# Shaping a nanobody against a bacterial TfoX domain

A tryptophan on a helix, with methionines nearby, is the most distinctive residue of this site on a bacterial TfoX N-terminal domain-containing protein.

Target sequence: MTAKDFQRIALSLDGVEEGSHMGAVDFRVGGRIFATLASVKQGYGNLMLTPEVQAEFLAERPDLFLPIHGGWGKMGMTYIRLAEADEDSLRGALHSAWKLRMDKNKKSGKSAGRRAGKAAKSR

Starting nanobody: QLQLVESGGGLVQAGGSMRLSCAASGSIDDYLMGWHRQAPGKQRELVAAIFEDGTYYDDSVKGRFTISRDNTKNTVYLQMNSLKVEDTAVYYCARTPVALIGIEIYWGQGTQVTVSS

Folding the sequences together gives this model.
């Protein structure tokens, strides 16, 4: 899969908006990031998972997933190797990151931070 | 230009407590904030990190250290209890934009913590 495939699939999920920060593309739901393309030059998509979900993905597909360096990976932040991903695996991974973000948003008691630092254009 | 200023370090007896602060010159809202430490002759190691509701602690400090933040003051704290001589190190605050995880870490200048027996 490619960065365009990652972007297409991320934007297909409910309520997802594209943003950027210092030239790196990110994907947000409820104003909060769940995935990025910051590491695309290294062939990675970046996923914001929990340590528990990351451990499951690493056990099932160690060829596809690896932890982001240092303590960031220990918090569940995960690379997906775009070259090794197919449509189903990339869709499942992005859906998991999106679902985790949606669940965190519900726990904060805030339905939507209307504060978007950058909002992707619709259409 | 980002600035991170650590404070609160010093000398403390073993079993004592200390609180470190890291004041950022800008917002910390969309940032991964962390505390690292470097003992003499050793590599810098991650001690604790915070992002949103998620926290991480190294096994050597679990149950003794607590990371927290105040986004209105752009400040991150490290509460250190039951201090041990092994906790002696320079403690560094670190900031990474979530959009740039794996790319860039911004460091403070560090604050010395010395635990005496």
């Amino acid at each position: 899969m490619t960065a365009k495939d990652f972007q297409r699939i991320a934007l297909s999920l409910d309520g997802v908006e594209e943003g950027s920060h210092m030239g790196a593309v990110d994907f947000r739901v409820g104003g909060r990031i769940f995935a990025t393309l910051a590491s695309v030059k290294q062939g990675y998509g970046n996923l914001m998972l929990t340590p528990e979900v990351q451990a499951e993905f690493l056990a099932e597909r160690p060829d596809l997933f690896l932890p982001i360096h240092g303590g960031w990976g220990k918090m569940g932040m995960t690379y997906i190797r775009l070259a090794e991903a197919d449509e189903d695996s990339l869709r499942g991974a992005l859906h998991s990151a999106w679902k985790l973000r949606m669940d965190k948003n519900k726990k904060s008691g805030k339905s939507a931070g209307r504060r978007a630092g950058k909002a992707a254009k619709s259409r | 230009q980002l600035q991170l200023v650590e404070s609160g370090g010093g000398l403390v007896q073993a079993g004592g407590s200390m609180r470190l602060s890291c004041a950022a010159s800008g917002s910390i809202d969309d940032y991964l904030m962390g505390w690292h430490r470097q003992a003499p002759g050793k590599q810098r190691e991650l001690v604790a990190a915070i992002f949103e509701d998620g926290t991480y602690y190294d096994d050597s400090v679990k149950g003794r250290f607590t990371i927290s933040r105040d986004n209105t003051k752009n400040t991150v704290y490290l509460q250190m209890n039951s201090l041990k001589v092994e906790d002696t190190a320079v403690y560094y605050c670190a900031r990474t934009p979530v959009a740039l995880i794996g790319i860039e870490i911004y460091w403070g200048q560090g604050t010395q913590v010395t635990v005496s027996s």

Every structure here, like every rise, fall or standstill in affinity, is a computational estimate rather than a measurement. Numbering runs sequentially along each chain, without an antibody scheme.

At the start, binder L32 and T96 lie against target W72, while binder F51 and V98 meet target M48. Binder D30 and E52 form salt bridges with target R32 and R101, respectively. Each trial mutates the best binder so far, called the parent.

## I105T

What does I105T do to predicted affinity? It leaves it about the same, so the parent stays. Neither isoleucine nor threonine makes a lasting target contact at this CDR3 position, which may explain the indifference.

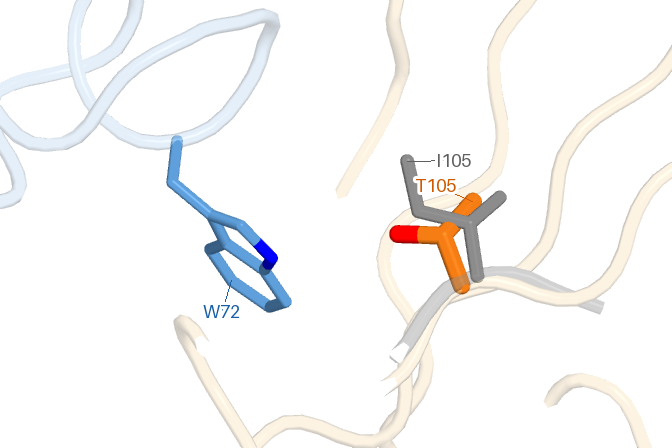
I105T near target W72, with the old side chain gray, the new one orange and the target blue. These views use one predicted model apiece and draw its polar contacts as dashes; the text counts only contacts that most of the models share.

## L100F

Would the L100F variant lose grip on the target? No, its modelled grip holds level, and the parent is kept. In CDR3, leucine rests on target H21 and M22, whereas phenylalanine meets target W72 in a shifted pose. Binder P97 gains a backbone hydrogen bond, but binder A99 and I101 lose packing, suggesting an even trade.

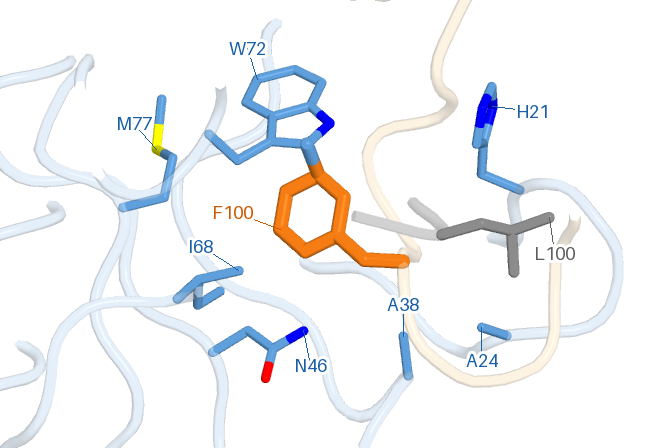
L100F with target H21, I68, W72 and M77.

## D29S+A49D

Does D29S+A49D push computed affinity up or down? Neither, it seems, and the pair is dropped. Position 29 in CDR1 only grazes target R32 with either side chain. In CDR2, alanine 49 skims target M75 and aspartate also skims G71, perhaps too lightly for its charge to matter.

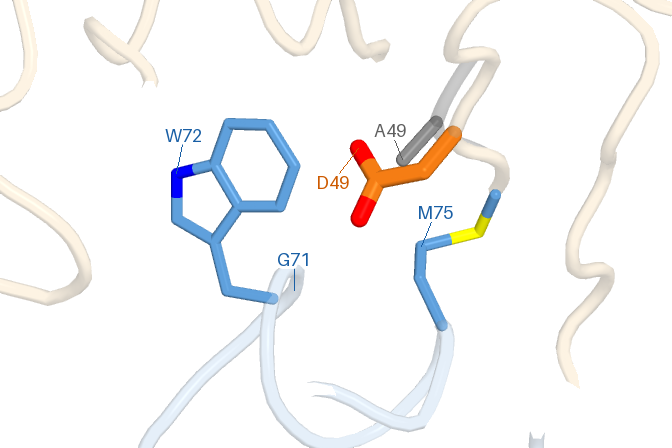
A49D beside target G71, W72 and M75.

## A49Y

How does A49Y affect expected affinity? It makes little difference, so the parent stands. Tyrosine reaches target G71, and binder D30 adds a salt bridge to target R28. Binder I101, however, comes away from target I68 and W72, possibly cancelling the gains.

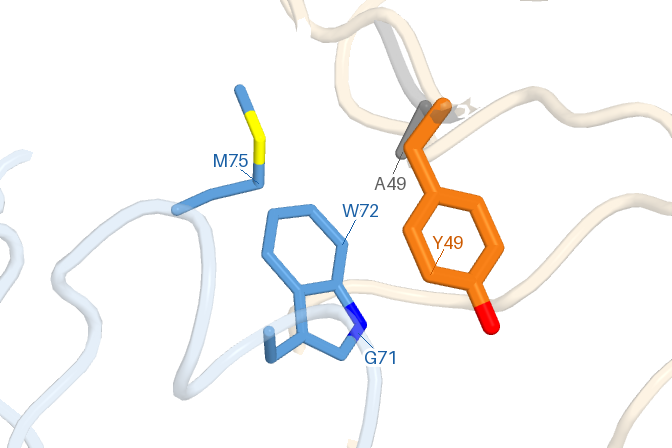
A49Y beside target G71, W72 and M75.

## A49K+I103V

Would A49K+I103V loosen the binder's grip? Yes, the predicted grip weakens greatly, and both mutations are discarded. In the parent, A49 brushes target M75, and I103 in CDR3 brushes target A38 and S39. The variant cannot be placed reliably, so contacts offer no explanation and neither mutation can be singled out.

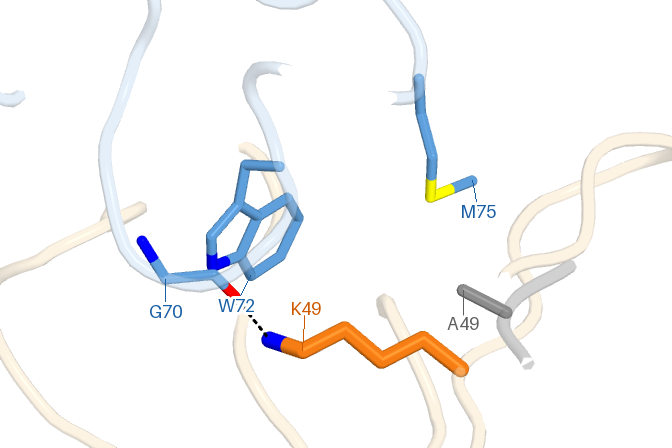
A49K with target G70, W72 and M75.

## F51Y

Which way does F51Y move affinity? Neither way in the prediction, so phenylalanine stays. This CDR2 ring lies against target M48 and M77 before the mutation, and M48 and W72 after it. The hydrophobic patch seems to accept either aromatic side chain.

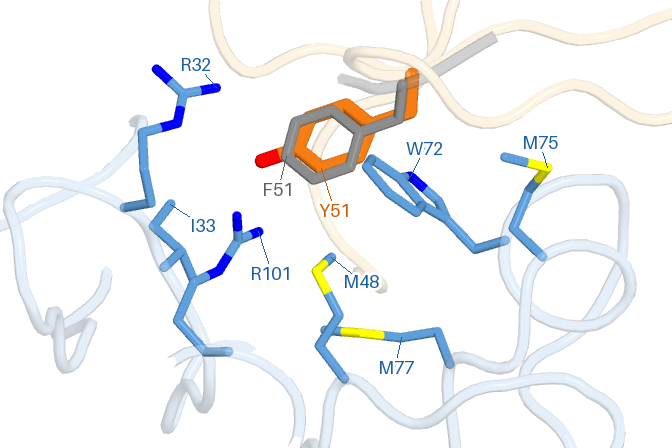
F51Y among target M48, W72, M75 and M77.

## T96P

What does T96P do to modelled affinity? It reduces it, and the parent remains. Both residues touch target W72, but the pose shifts, parting binder A99 from target H21 and binder I101 from target I68. Proline restricts the backbone and may bend CDR3 away from its earlier fit.

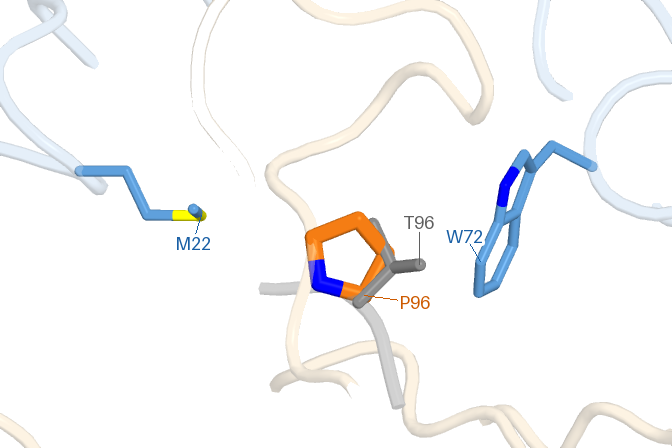
T96P with target M22 and W72.

## T96V+V98I+I105T

If T96V+V98I+I105T were made, would it lose grip? No, its grip is predicted to tighten, and it becomes the parent. In CDR3, position 96 still meets target W72, and 98 still meets target I33 and M48. Binder H36 and L46, both in the framework, now settle against the tryptophan too, while T105 just reaches it.

Valine replaces a hydroxyl with a methyl and isoleucine adds a carbon, which plausibly suits this greasy surface. I105T alone was neutral, but the trial does not separate the three contributions.

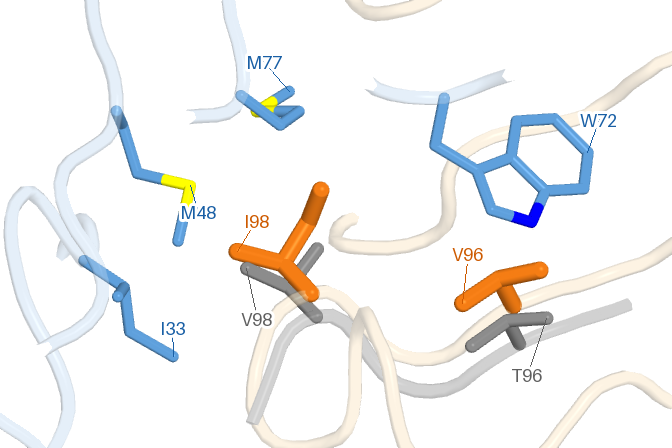
T96V and V98I with target I33, M48, W72 and M77.

## L32F

Does L32F send predicted affinity up or down? Down, so leucine is retained. In the parent this CDR1 residue rests on target W72, while phenylalanine also reaches target M48, M75 and M77. Yet binder L46 loses its hold on the tryptophan. The larger ring may crowd its neighbours in this parent.

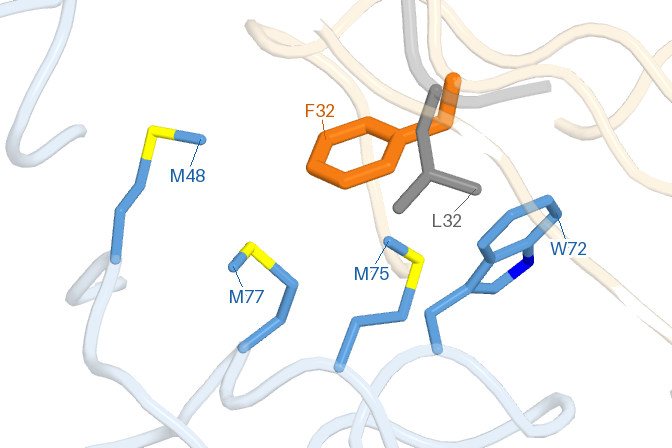
L32F among target M48, W72, M75 and M77.

## I50V

What happens to computed affinity with I50V? It is essentially unchanged, as is the parent. Either side chain at this CDR2 position only skirts target M75, so the missing carbon probably contributed little.

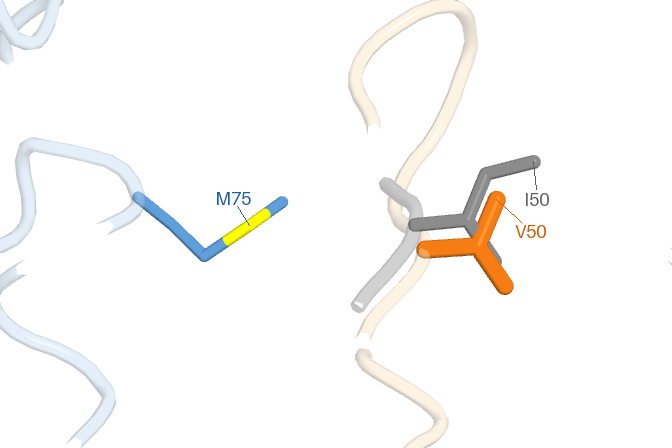
I50V near target M75.

## A49T+I50V+G102D

Would A49T+I50V+G102D cost the binder any grip? No, the expected grip is much the same, and the set is not adopted. Aspartate in CDR3 gives up glycine's backbone hydrogen bond to target H69, and positions 49 and 50 ease away from target M75. The pose shifts, drawing binder H36 and L46 off target W72. New packing by binder L32 and F51 may compensate.

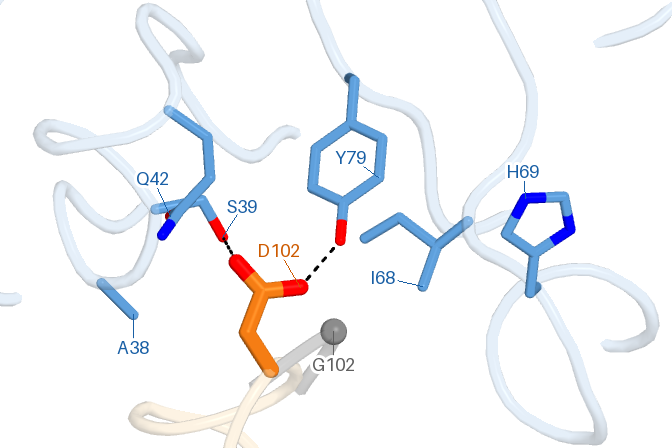
G102D with target S39, I68, H69 and Y79.

## D29R+G102L+I103T

In which direction does D29R+G102L+I103T push affinity? Sharply down in the model, so the parent stays. Leucine 102 loses the backbone bond to target H69 and takes over target A38 from position 103. Neither binder R29 nor T103 finds a steady partner. The binder shifts and its H36 and L46 leave target W72, though no single mutation can be blamed.

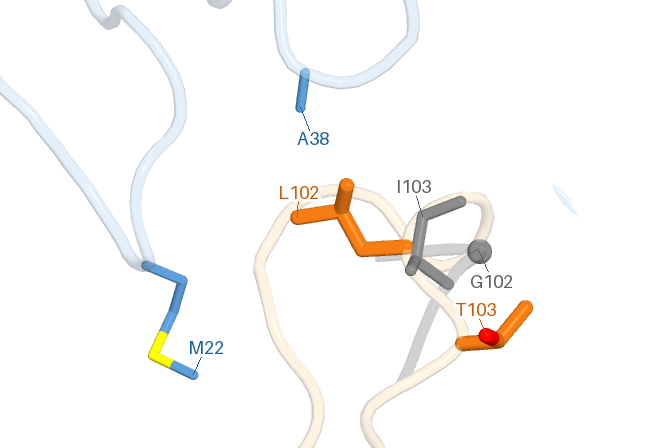
G102L and I103T near target M22 and A38, with the old binder laid onto the new pose.

## G102T

What does G102T do to predicted affinity? It reduces it greatly, and glycine is kept. Threonine trades the backbone bond to target H69 for a hydrogen bond to target S39 and packing against target I68, H69 and Y79. These contacts do not explain the loss. Perhaps the loop needs a backbone shape easy for glycine, accessible to aspartate, and less comfortable for threonine or leucine.

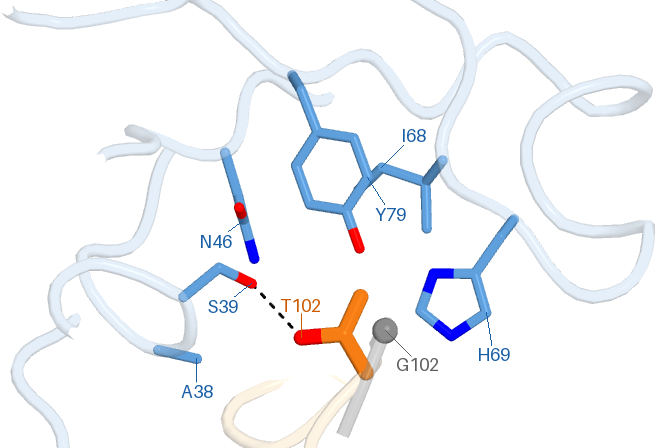
G102T with target S39, I68, H69 and Y79.

## I103S

Would the I103S variant lose its grip? No, the computed grip tightens, making this the new parent. Isoleucine leaned on target A38, whereas serine merely brushes target H69. Binder T105 gains a hydrogen bond to target W72 and binder I98 reaches target M77, although framework packing on the tryptophan is lost. A small polar residue may let CDR3 settle more comfortably.

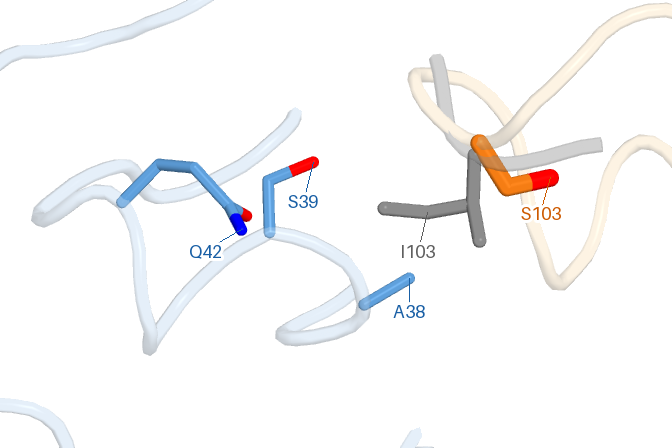
I103S near target A38, S39 and Q42.

## L32W+V96L+A99G

Does L32W+V96L+A99G raise or lower expected affinity? It lowers it steeply, and none of the three is kept. In the parent, L32 and V96 both touch target W72, and A99 touches target H21. No dependable pose emerges for the variant. Two larger side chains might crowd the tryptophan, or glycine might slacken CDR3, but both ideas are conjecture.

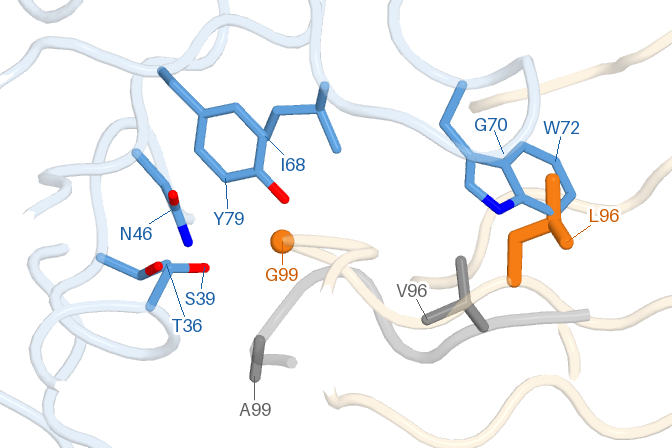
A99G and V96L with target T36, N46, I68 and W72, the variant laid onto the parent's pose.

## L32F+I98A

How does L32F+I98A change modelled affinity? It raises it, and the pair is carried forward. Phenylalanine extends leucine's contacts with target W72 and M77 to M48 and M75, while alanine largely withdraws from the methionines. New backbone hydrogen bonds join binder I101 to target T36, and binder G102 to target S39 and Y79.

Since L32F alone was unfavorable, shrinking residue 98 may make room for the ring. However, I98A is untested alone, and the parent has also acquired I103S in the meantime.

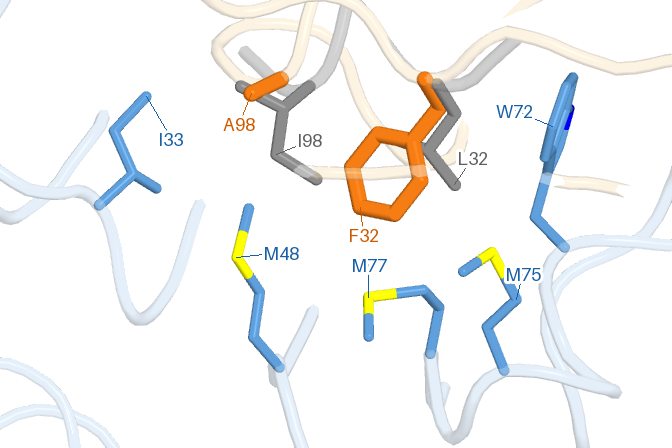
L32F and I98A among target I33, M48, W72, M75 and M77.

## S27F

Would S27F weaken the binder's grip? Yes, its predicted grip loosens, so serine stays. Neither side chain at this CDR1 position keeps contact with the target, yet CDR3 loses hydrogen bonds to target T36, S39 and W72. The effect appears indirect, and its route is unclear.

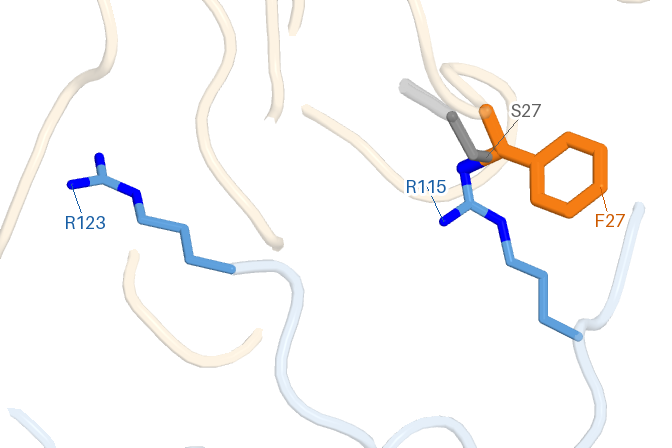
S27F with target R115 and R123.

## The final design and the target's preferences

The best design is L32F+T96V+V98A+I103S+I105T relative to the start. It is predicted to bind far better, with a confidently modelled interface.

Final sequence: QLQLVESGGGLVQAGGSMRLSCAASGSIDDYFMGWHRQAPGKQRELVAAIFEDGTYYDDSVKGRFTISRDNTKNTVYLQMNSLKVEDTAVYYCARVPAALIGSETYWGQGTQVTVSS

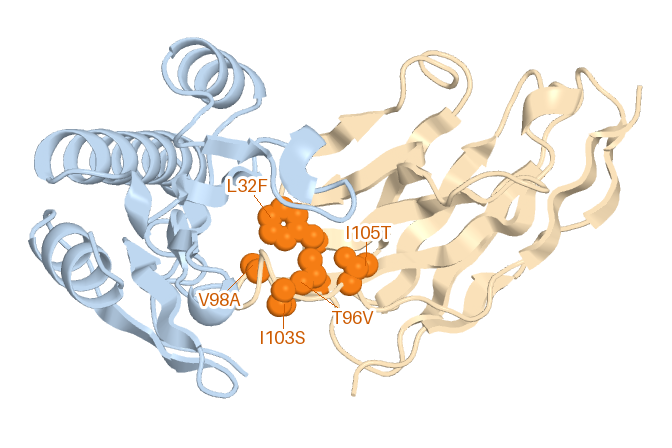
The final complex, with the target pale blue, the binder pale orange and side chains that differ from the start as orange spheres.

The predictions favor a largely hydrophobic collar around target W72, built from binder F32, A49, A94, V96 and I101, with T105 adding a hydrogen bond. Aromatic rings at binder positions 32 and 51 cover the neighbouring methionines, though phenylalanine at 32 is favored only in the design with small residues at 98 and 103. Acidic binder residues meet the basic ones nearby: D30 pairs with target R32, and E52 with target R32, R101 and K104.

In CDR3, the predictions favor nonpolar A99 and L100 against target H21, serine at 103, and a backbone at I101 and G102 free to hydrogen-bond with the target. They argue against proline at binder position 96, threonine at 102, phenylalanine at 27, and extra bulk at 32 while 98 remains large.